The starting design is a 68-residue minibinder against a cyclophilin-like domain-containing protein from Gammaproteobacteria. All structures and binding outcomes here are computed, not measured.

Target: MKIIFDVDGQQIPATLEETPAGRAFADMLPLDLELIDFGGGVEKIADLPGSLPDETASKGVKPVAGDITYYAPWGNLAIFRKGFQHASGLVRLGQFDADFSAIDRSGPINITIESAD

Starting design: MYTLKPEQLGKRARLYITDEDEVMFIAPSENEDYPFVVYYPDGDKEYAKTFEEAIEIAKEYVEELNKQ

This is the structural model for those sequences.
């Protein structure tokens, strides 16, 4: 499933996994979110308007830069700028397909996420 | 020796265990008597009455790790 992140007119393509969580996230689109920094610059986060399927959350994920994830205990989208240690509660949704430097920066960022046709 | 390093975001916290490639978490709960929940690295959880109690639960976990 292809999606687009729009940051001040810059469009960044991403691909969602064909999982229950990835499909549920795609069904929420379009979204307008404010990403904020967390983890000392490791990730950008925003609360989602609803819950995603979290059946794999107990196994967790060891994120890499460009991972688009969901943290089930807090109910937030988490975009990883850098690798992070393995964490239970994380569910991988997808990854960016291209350079994401417009998101990979400090400070609050307003974004729009939408389906790609 | 393991120590606990919290990073708080409102009523939420990510709790780093130094020298261990693992984290614990604090999240709000809807239980009026136990409005905080602590997640252990394996995903088990324990409820707390206050944020400070939730931090103490995590500190006790780290203390047990250091006894090994």
């Amino acid at each position: 499933m292809k999606i687009i992140f729009d940051v001040d007119g810059q469009q960044i393509p991403a691909t969602l996994e064909e999982t229950p969580a990835g499909r549920a996230f795609a069904d929420m689109l379009p979204l307008d979110l404010e990403l904020i920094d967390f983890g000392g610059g490791v990730e950008k986060i925003a609360d989602l308007p609803g819950s995603l399927p979290d059946e794999t959350a107990s196994k967790g994920v060891k994120p890499v830069a460009g991972d688009i994830t969901y943290y089930a205990p807090w109910g937030n989208l988490a975009i990883f700028r850098k690798g992070f240690q393995h964490a239970s509660g994380l569910v991988r949704l997808g990854q960016f397909d291209a350079d994401f430097s417009a998101i990979d920066r400090s400070g609050p960022i307003n974004i729009t996420i939408e389906s790609a046709d | 020796m393991y120590t606990l390093k919290p990073e708080q975001l409102g009523k939420r916290a990510r709790l780093y265990i130094t020298d261990e490639d693992e984290v614990m978490f604090i999240a709000p709960s809807e239980n009026e008597d136990y409005p905080f929940v602590v997640y252990y690295p394996d995903g088990d959880k324990e409820y707390a009455k206050t944020f400070e109690e939730a931090i103490e639960i995590a500190k006790e976990y780290v203390e047990e790790l250091n006894k090994q």

The binder presents four strands. Its Glu7, Leu9 and Arg14 gather around target Phe38, while its Arg12 and Arg14 form salt bridges with target Asp47 and Glu43, respectively. Its third strand runs past target Gln85, Ala87 and Tyr71 to a backbone hydrogen bond with target Trp74. Below, residues belong to the binder unless marked as the target's.

## Variant 1

Phe25→Leu and Ile26→Phe replace a ring against target Tyr71 and the residue whose backbone bonds to target Trp74. The complex is predicted to be less tight than the baseline. No reliable pose emerges to explain why.

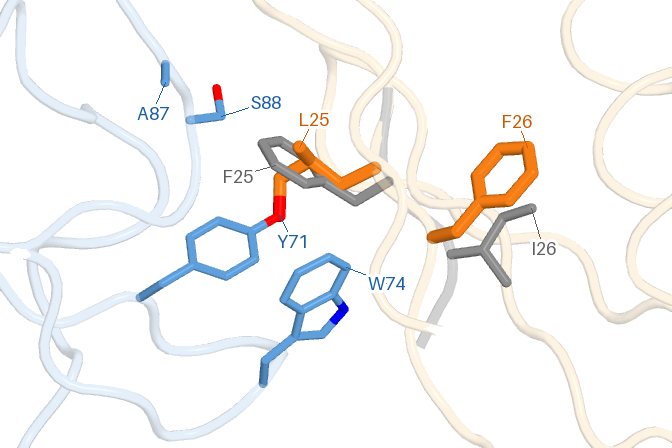
Phe25→Leu and Ile26→Phe near target Tyr71 and Trp74, with old side chains gray, new ones orange and target residues blue. Each close-up shows one of several predicted models, with close polar atoms joined by dashes; the text goes by what most predictions agree on, which may be fewer bonds.

## Variant 2

Arg14→Lys and Tyr16→Arg change two residues touching target Phe84, the first also meeting target Phe38 and Glu43. Versus the baseline, the pair is predicted to bind worse. Its placement is uncertain, but lysine may not reproduce arginine's combined salt bridge and flat packing surface.

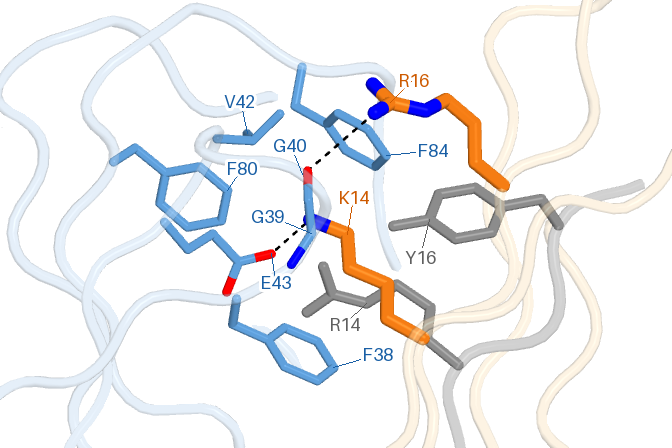
Arg14→Lys and Tyr16→Arg near target Phe38, Glu43 and Phe84.

## Variant 3

Asp21→His and Phe25→Met alter contacts with target Gln85 and Tyr71. Incorporating them is expected to leave affinity about the same, so the baseline stays. His21 makes a backbone hydrogen bond to target Gln85, and Met25 touches target Tyr71 and Trp74. Lost backbone bonds from Glu22 and Pro41 may offset these gains.

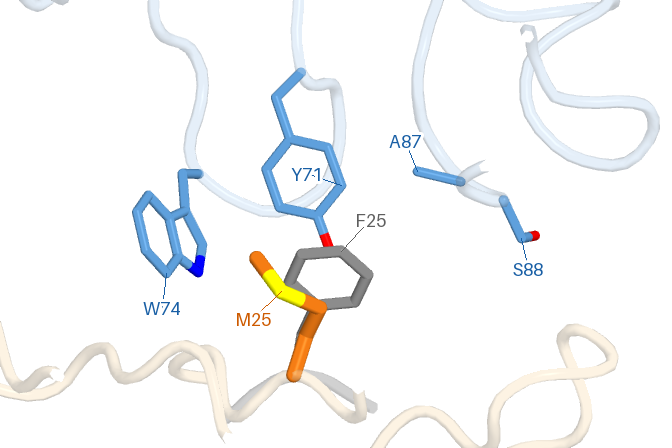
Phe25→Met beside target Tyr71 and Trp74.

## Variant 4

Glu7→Phe replaces a residue lying against target Phe38 and bonding to target Gly39; Tyr16→Trp enlarges the ring on target Phe84. With these edits, modelled association seems to deteriorate. There is no dependable pose, so crowding is only a possible cause.

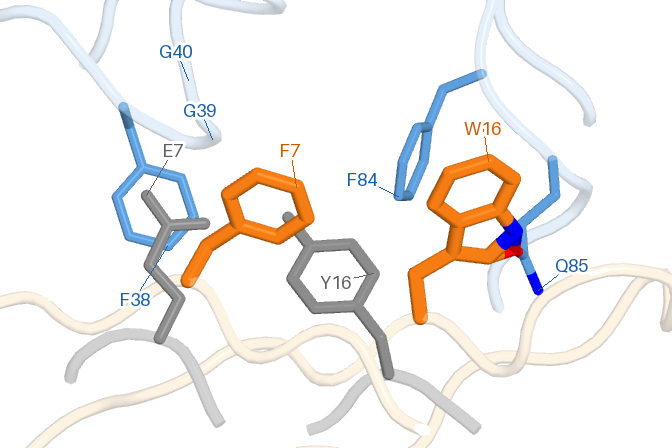
Glu7→Phe and Tyr16→Trp near target Phe38, Gly39 and Phe84.

## Variant 5

The binder is altered by Phe25→Ala and Tyr39→His, where it meets target Tyr71 and Pro73. Its predicted grip tightens, and both edits carry forward. Ala25 touches both target residues, His39 keeps target Pro73, and Arg14 trades target Phe84 for Tyr71. Smaller side chains may let the sheet settle closer.

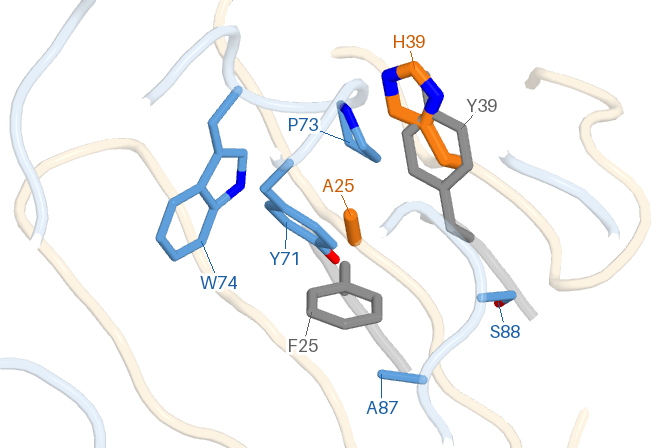
Phe25→Ala and Tyr39→His beside target Tyr71 and Pro73.

## Variant 6

Glu22→Asp shortens a residue grazing target Gln85 and Ser88; Val23→Thr adds a hydroxyl where valine meets target Ala87 and Ser88. The complex is predicted to be tighter and becomes the baseline. Thr23 keeps valine's contacts and adds hydrogen bonds to target Ser88, Asp22 grazes target Gln85, and Asp21 gains a bond to target His86. Better polar pairing with this loop may explain the gain.

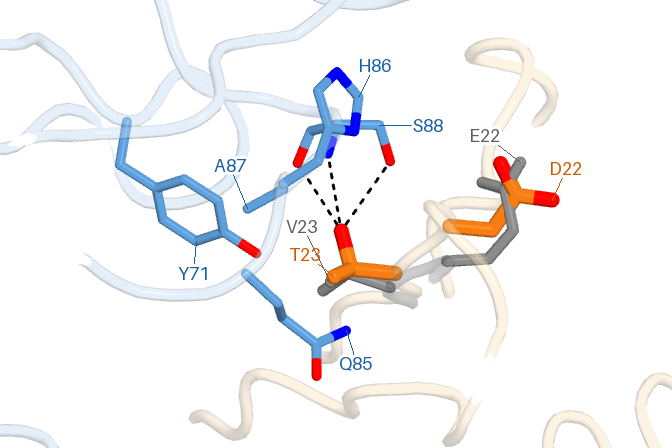
Glu22→Asp and Val23→Thr along target Gln85 to Ser88.

## Variant 7

Leu9→Ile, Arg12→Lys, Tyr16→Ser and Asp19→Gly come together. Leucine touches target Ile36 and Phe38, arginine target Asp47 and Trp74, and tyrosine target Phe84 and Gln85; aspartate has no steady partner. Versus the baseline, the set is predicted to bind better and is kept.

Ile9 spans target Phe38 and Trp74, while Lys12 keeps target Trp74 but loses the salt bridge. Ser16 hydrogen-bonds to target Gln85, and Arg14 regains target Phe84, perhaps using space the tyrosine vacates. No single edit can be credited.

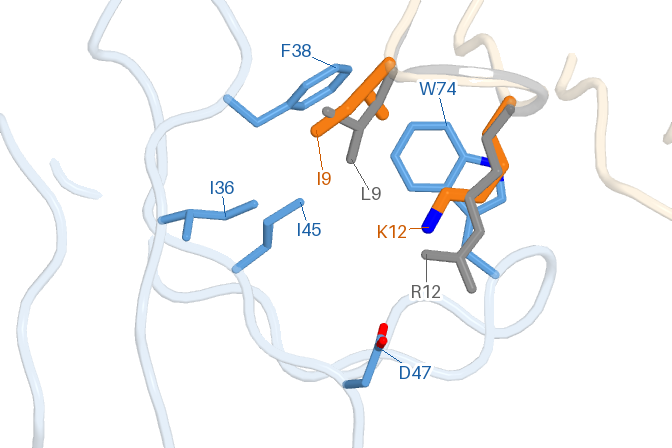
Leu9→Ile and Arg12→Lys near target Phe38, Asp47 and Trp74.

## Variant 8

Thr18→Ile and Glu20→Tyr change residues without lasting target contact. Incorporating them is expected to boost affinity, and both join the baseline. Ile18 only brushes target Gln85 and Tyr20 stays clear, so contacts do not explain the gain.

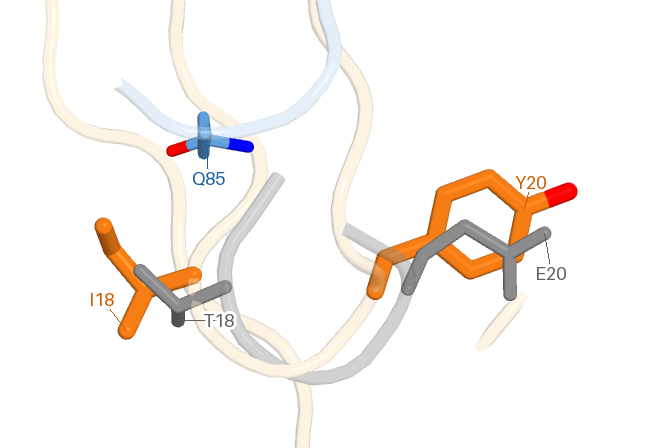
Thr18→Ile and Glu20→Tyr with target Gln85.

## Variant 9

Thr23→Ile and Ala25→Ile enlarge residues on target Gln85 and Ala87, and on target Tyr71 and Pro73, respectively. With them, modelled association seems to deteriorate sharply. Ile23 adds target Tyr71 and Phe84, and Ile25 adds target Trp74, which Ile9 loses. Despite the new contacts, the bulk may spoil the sheet's fit.

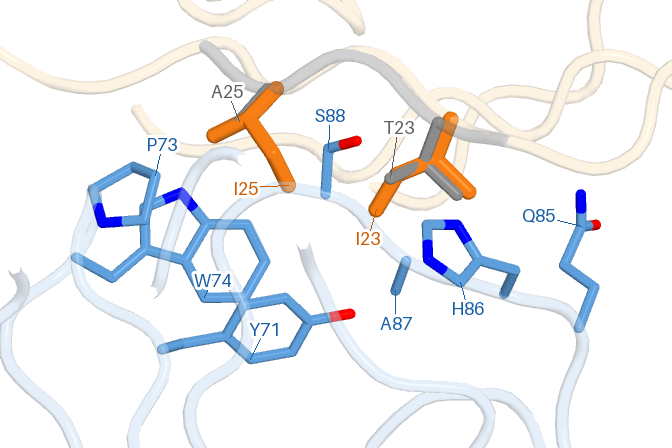
Thr23→Ile and Ala25→Ile near target Tyr71, Trp74 and Ala87.

## Variant 10

The binder takes Glu7→Asp at target Phe38, Ala13→Ser and Ile26→Val at target Trp74, and Asp21→Leu at a hydrogen bond to target His86. Its predicted grip loosens greatly. Most contacts persist, but Leu21 merely skims target Gln85 and His86. The lost hydrogen bond is a plausible contributor.

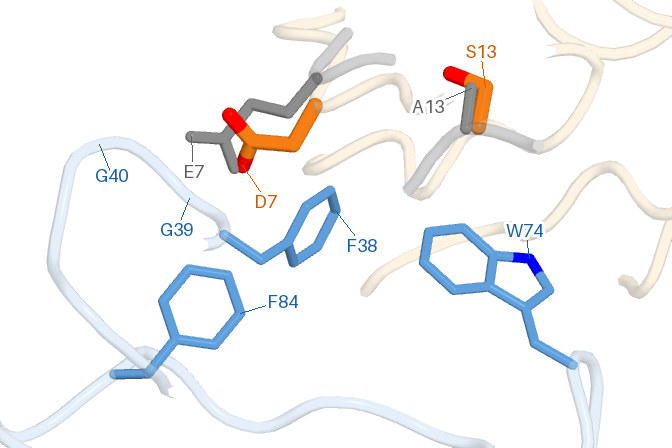
Glu7→Asp and Ala13→Ser near target Phe38 and Trp74.

## Variant 11

Ala13→Tyr and His39→Ile change residues grazing target Trp74 and resting on target Pro73. The complex is predicted to be far less tight than the baseline. Both contacts survive, but Ala25 leaves target Tyr71 and Ile26 loses its backbone bond to target Trp74, suggesting a disturbed third strand.

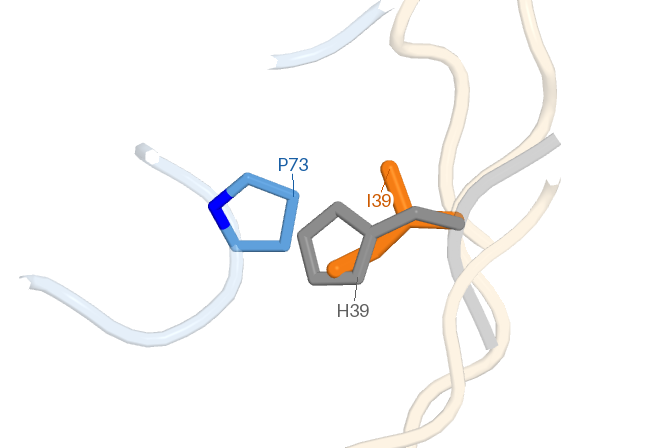
His39→Ile beside target Pro73.

## Variant 12

Ala13→Met changes a marginal contact with target Trp74; Thr23→Gly removes the side chain on target Gln85 and Ala87. Versus the baseline, the pair is predicted to bind much worse. Met13 gains nothing, and Gly23 scarcely reaches target Gln85. Lost packing and a more flexible strand may both matter.

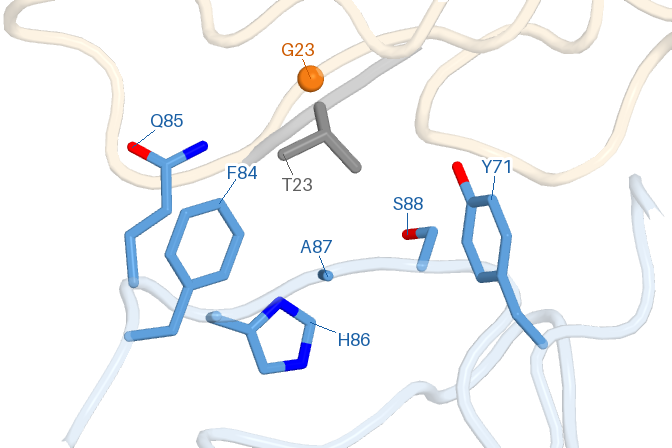
Thr23→Gly near target Gln85 and Ala87.

## Variant 13

Ser16→Asn replaces a hydrogen-bond partner of target Gln85, while Tyr40→Phe changes a residue without steady contact. Incorporating them is expected to reduce affinity. Phe40 remains unengaged, and Asn16 exchanges the bond for contact with target Phe84, possibly a poor trade.

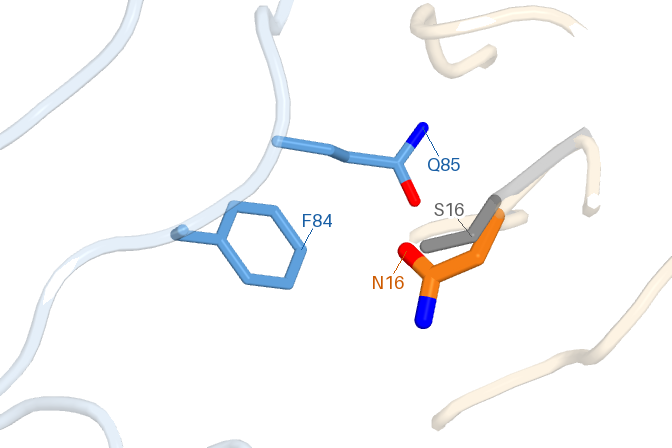
Ser16→Asn beside target Phe84 and Gln85.

## Variant 14

Ser16→Pro replaces the same partner of target Gln85, and Met24→Ile a residue brushing target Tyr71. With these edits, modelled association seems to deteriorate severely. Neither new residue holds contact, the pose shifts, and Thr23 leaves target Gln85. Proline, lacking a backbone NH, may disrupt the strand.

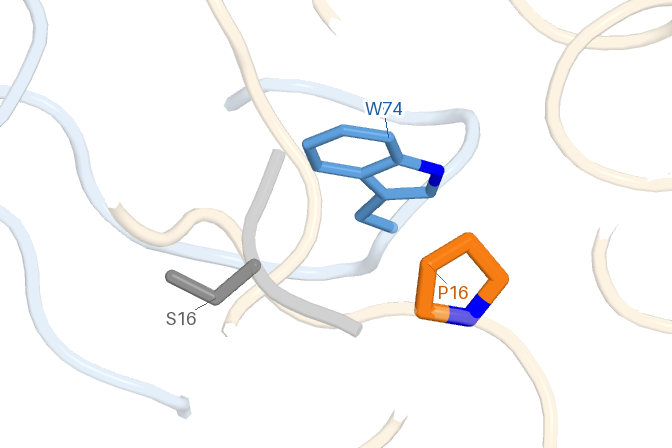
Ser16→Pro with target Trp74, the old binder laid onto the new pose.

## Variant 15

The binder takes Ile9→Leu at target Phe38 and Trp74, Ser16→Asn at target Gln85, Thr23→Asn at target Gln85 and Ala87, and Thr50→Ser outside the interface. Its predicted grip loosens greatly. Leu9 loses target Trp74 and Asn16 lacks serine's hydrogen bond. Asn23 bonds to target Tyr71 and Ser88 but leaves target Gln85; the combined losses may outweigh those new bonds.

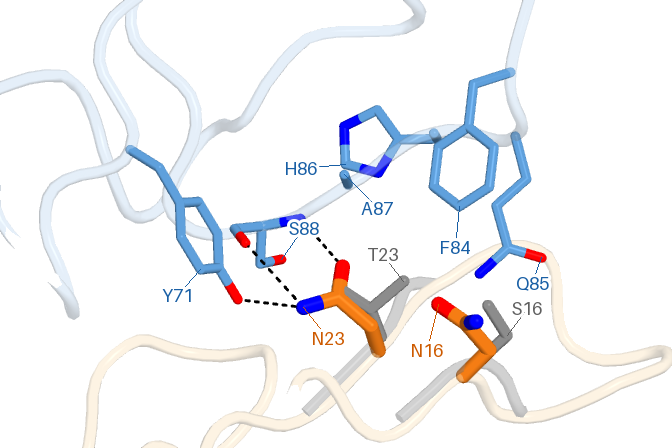
Thr23→Asn and Ser16→Asn near target Tyr71, Gln85 and Ser88.

## Variant 16

Gln8→Met and Ile17→His alter faint contacts with target Phe38 and Gln85. Alongside them, Lys12→Tyr changes a residue on target Trp74, and Asp22→Ser one now hydrogen-bonded to target Gln85 and Ser88. The complex is predicted to be far less tight than the baseline. Without a trustworthy pose, the cause remains open.

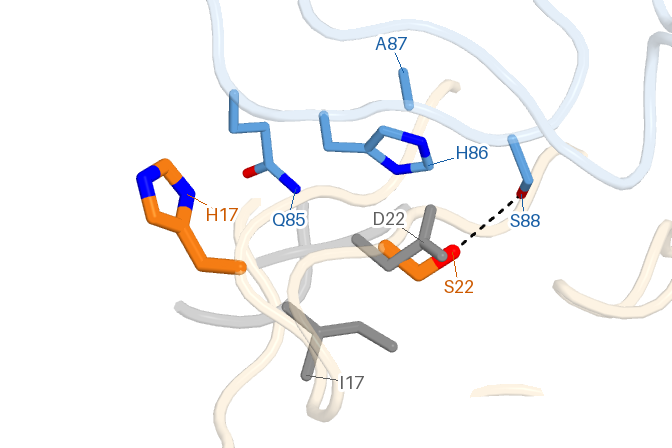
Asp22→Ser and Ile17→His near target Gln85 and Ser88.

## Variant 17

Glu7→Gly removes a side chain on target Phe38; Ala27→Lys lengthens one skimming target Pro73 and Trp74. Versus the baseline, the pair is predicted to bind much worse. Placement is unresolved, though lost packing or an awkwardly placed charge could contribute.

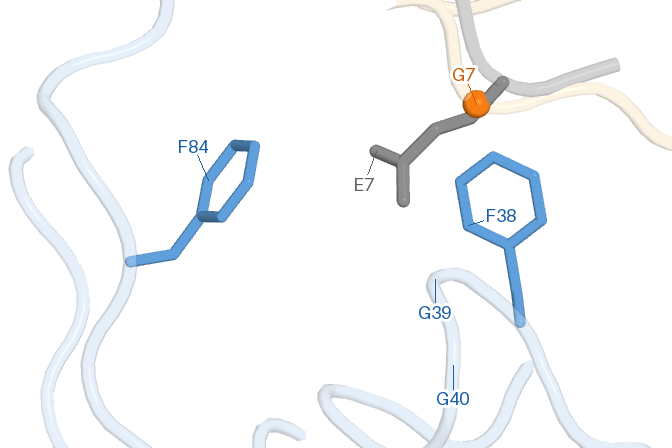
Glu7→Gly near target Phe38 and Gly39.

## The best design and what the target favors

Variant 8, which also carries the edits of variants 5, 6 and 7, is best overall. Its interface is confidently modelled, and it is predicted to bind far better than the start.

Final design: MYTLKPEQIGKKARLSIIGYDDTMAIAPSENEDYPFVVHYPDGDKEYAKTFEEAIEIAKEYVEELNKQ

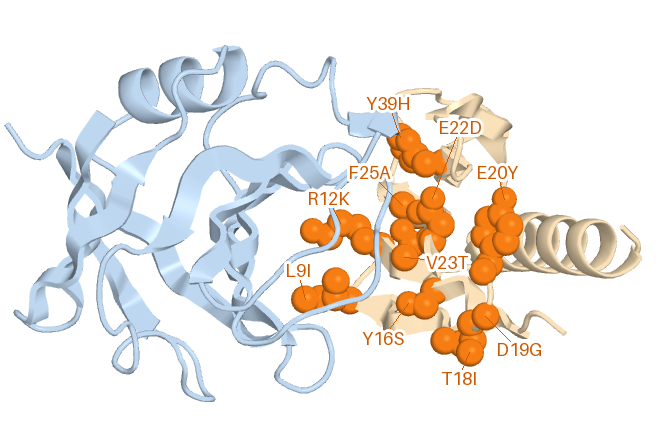
The final complex, target pale blue and binder pale orange, with side chains that differ from the start as orange spheres.

The predictions favor covering target Phe38 and Trp74 with Ile9 and the long side chains of Glu7 and Lys12. Arg14 sits among the target's aromatic rings and pairs with target Glu43, whereas a salt bridge to target Asp47 appears dispensable.

Along the target loop from Gln85 to Ser88, they favor short polar residues: Ser16, Asp21, Asp22 and Thr23. Around target Tyr71 and Pro73, they favor small Ala25 with His39. Backbone bonds from Ile26 to target Trp74 and Pro41 to target Ser88 complete the interface.

The predictions argue against proline or asparagine at binder position 16, leucine at 21, glycine at 7 or 23, paired isoleucines at 23 and 25, and enlarging Ala13. Every variant combines edits, so these preferences for individual positions remain inferences.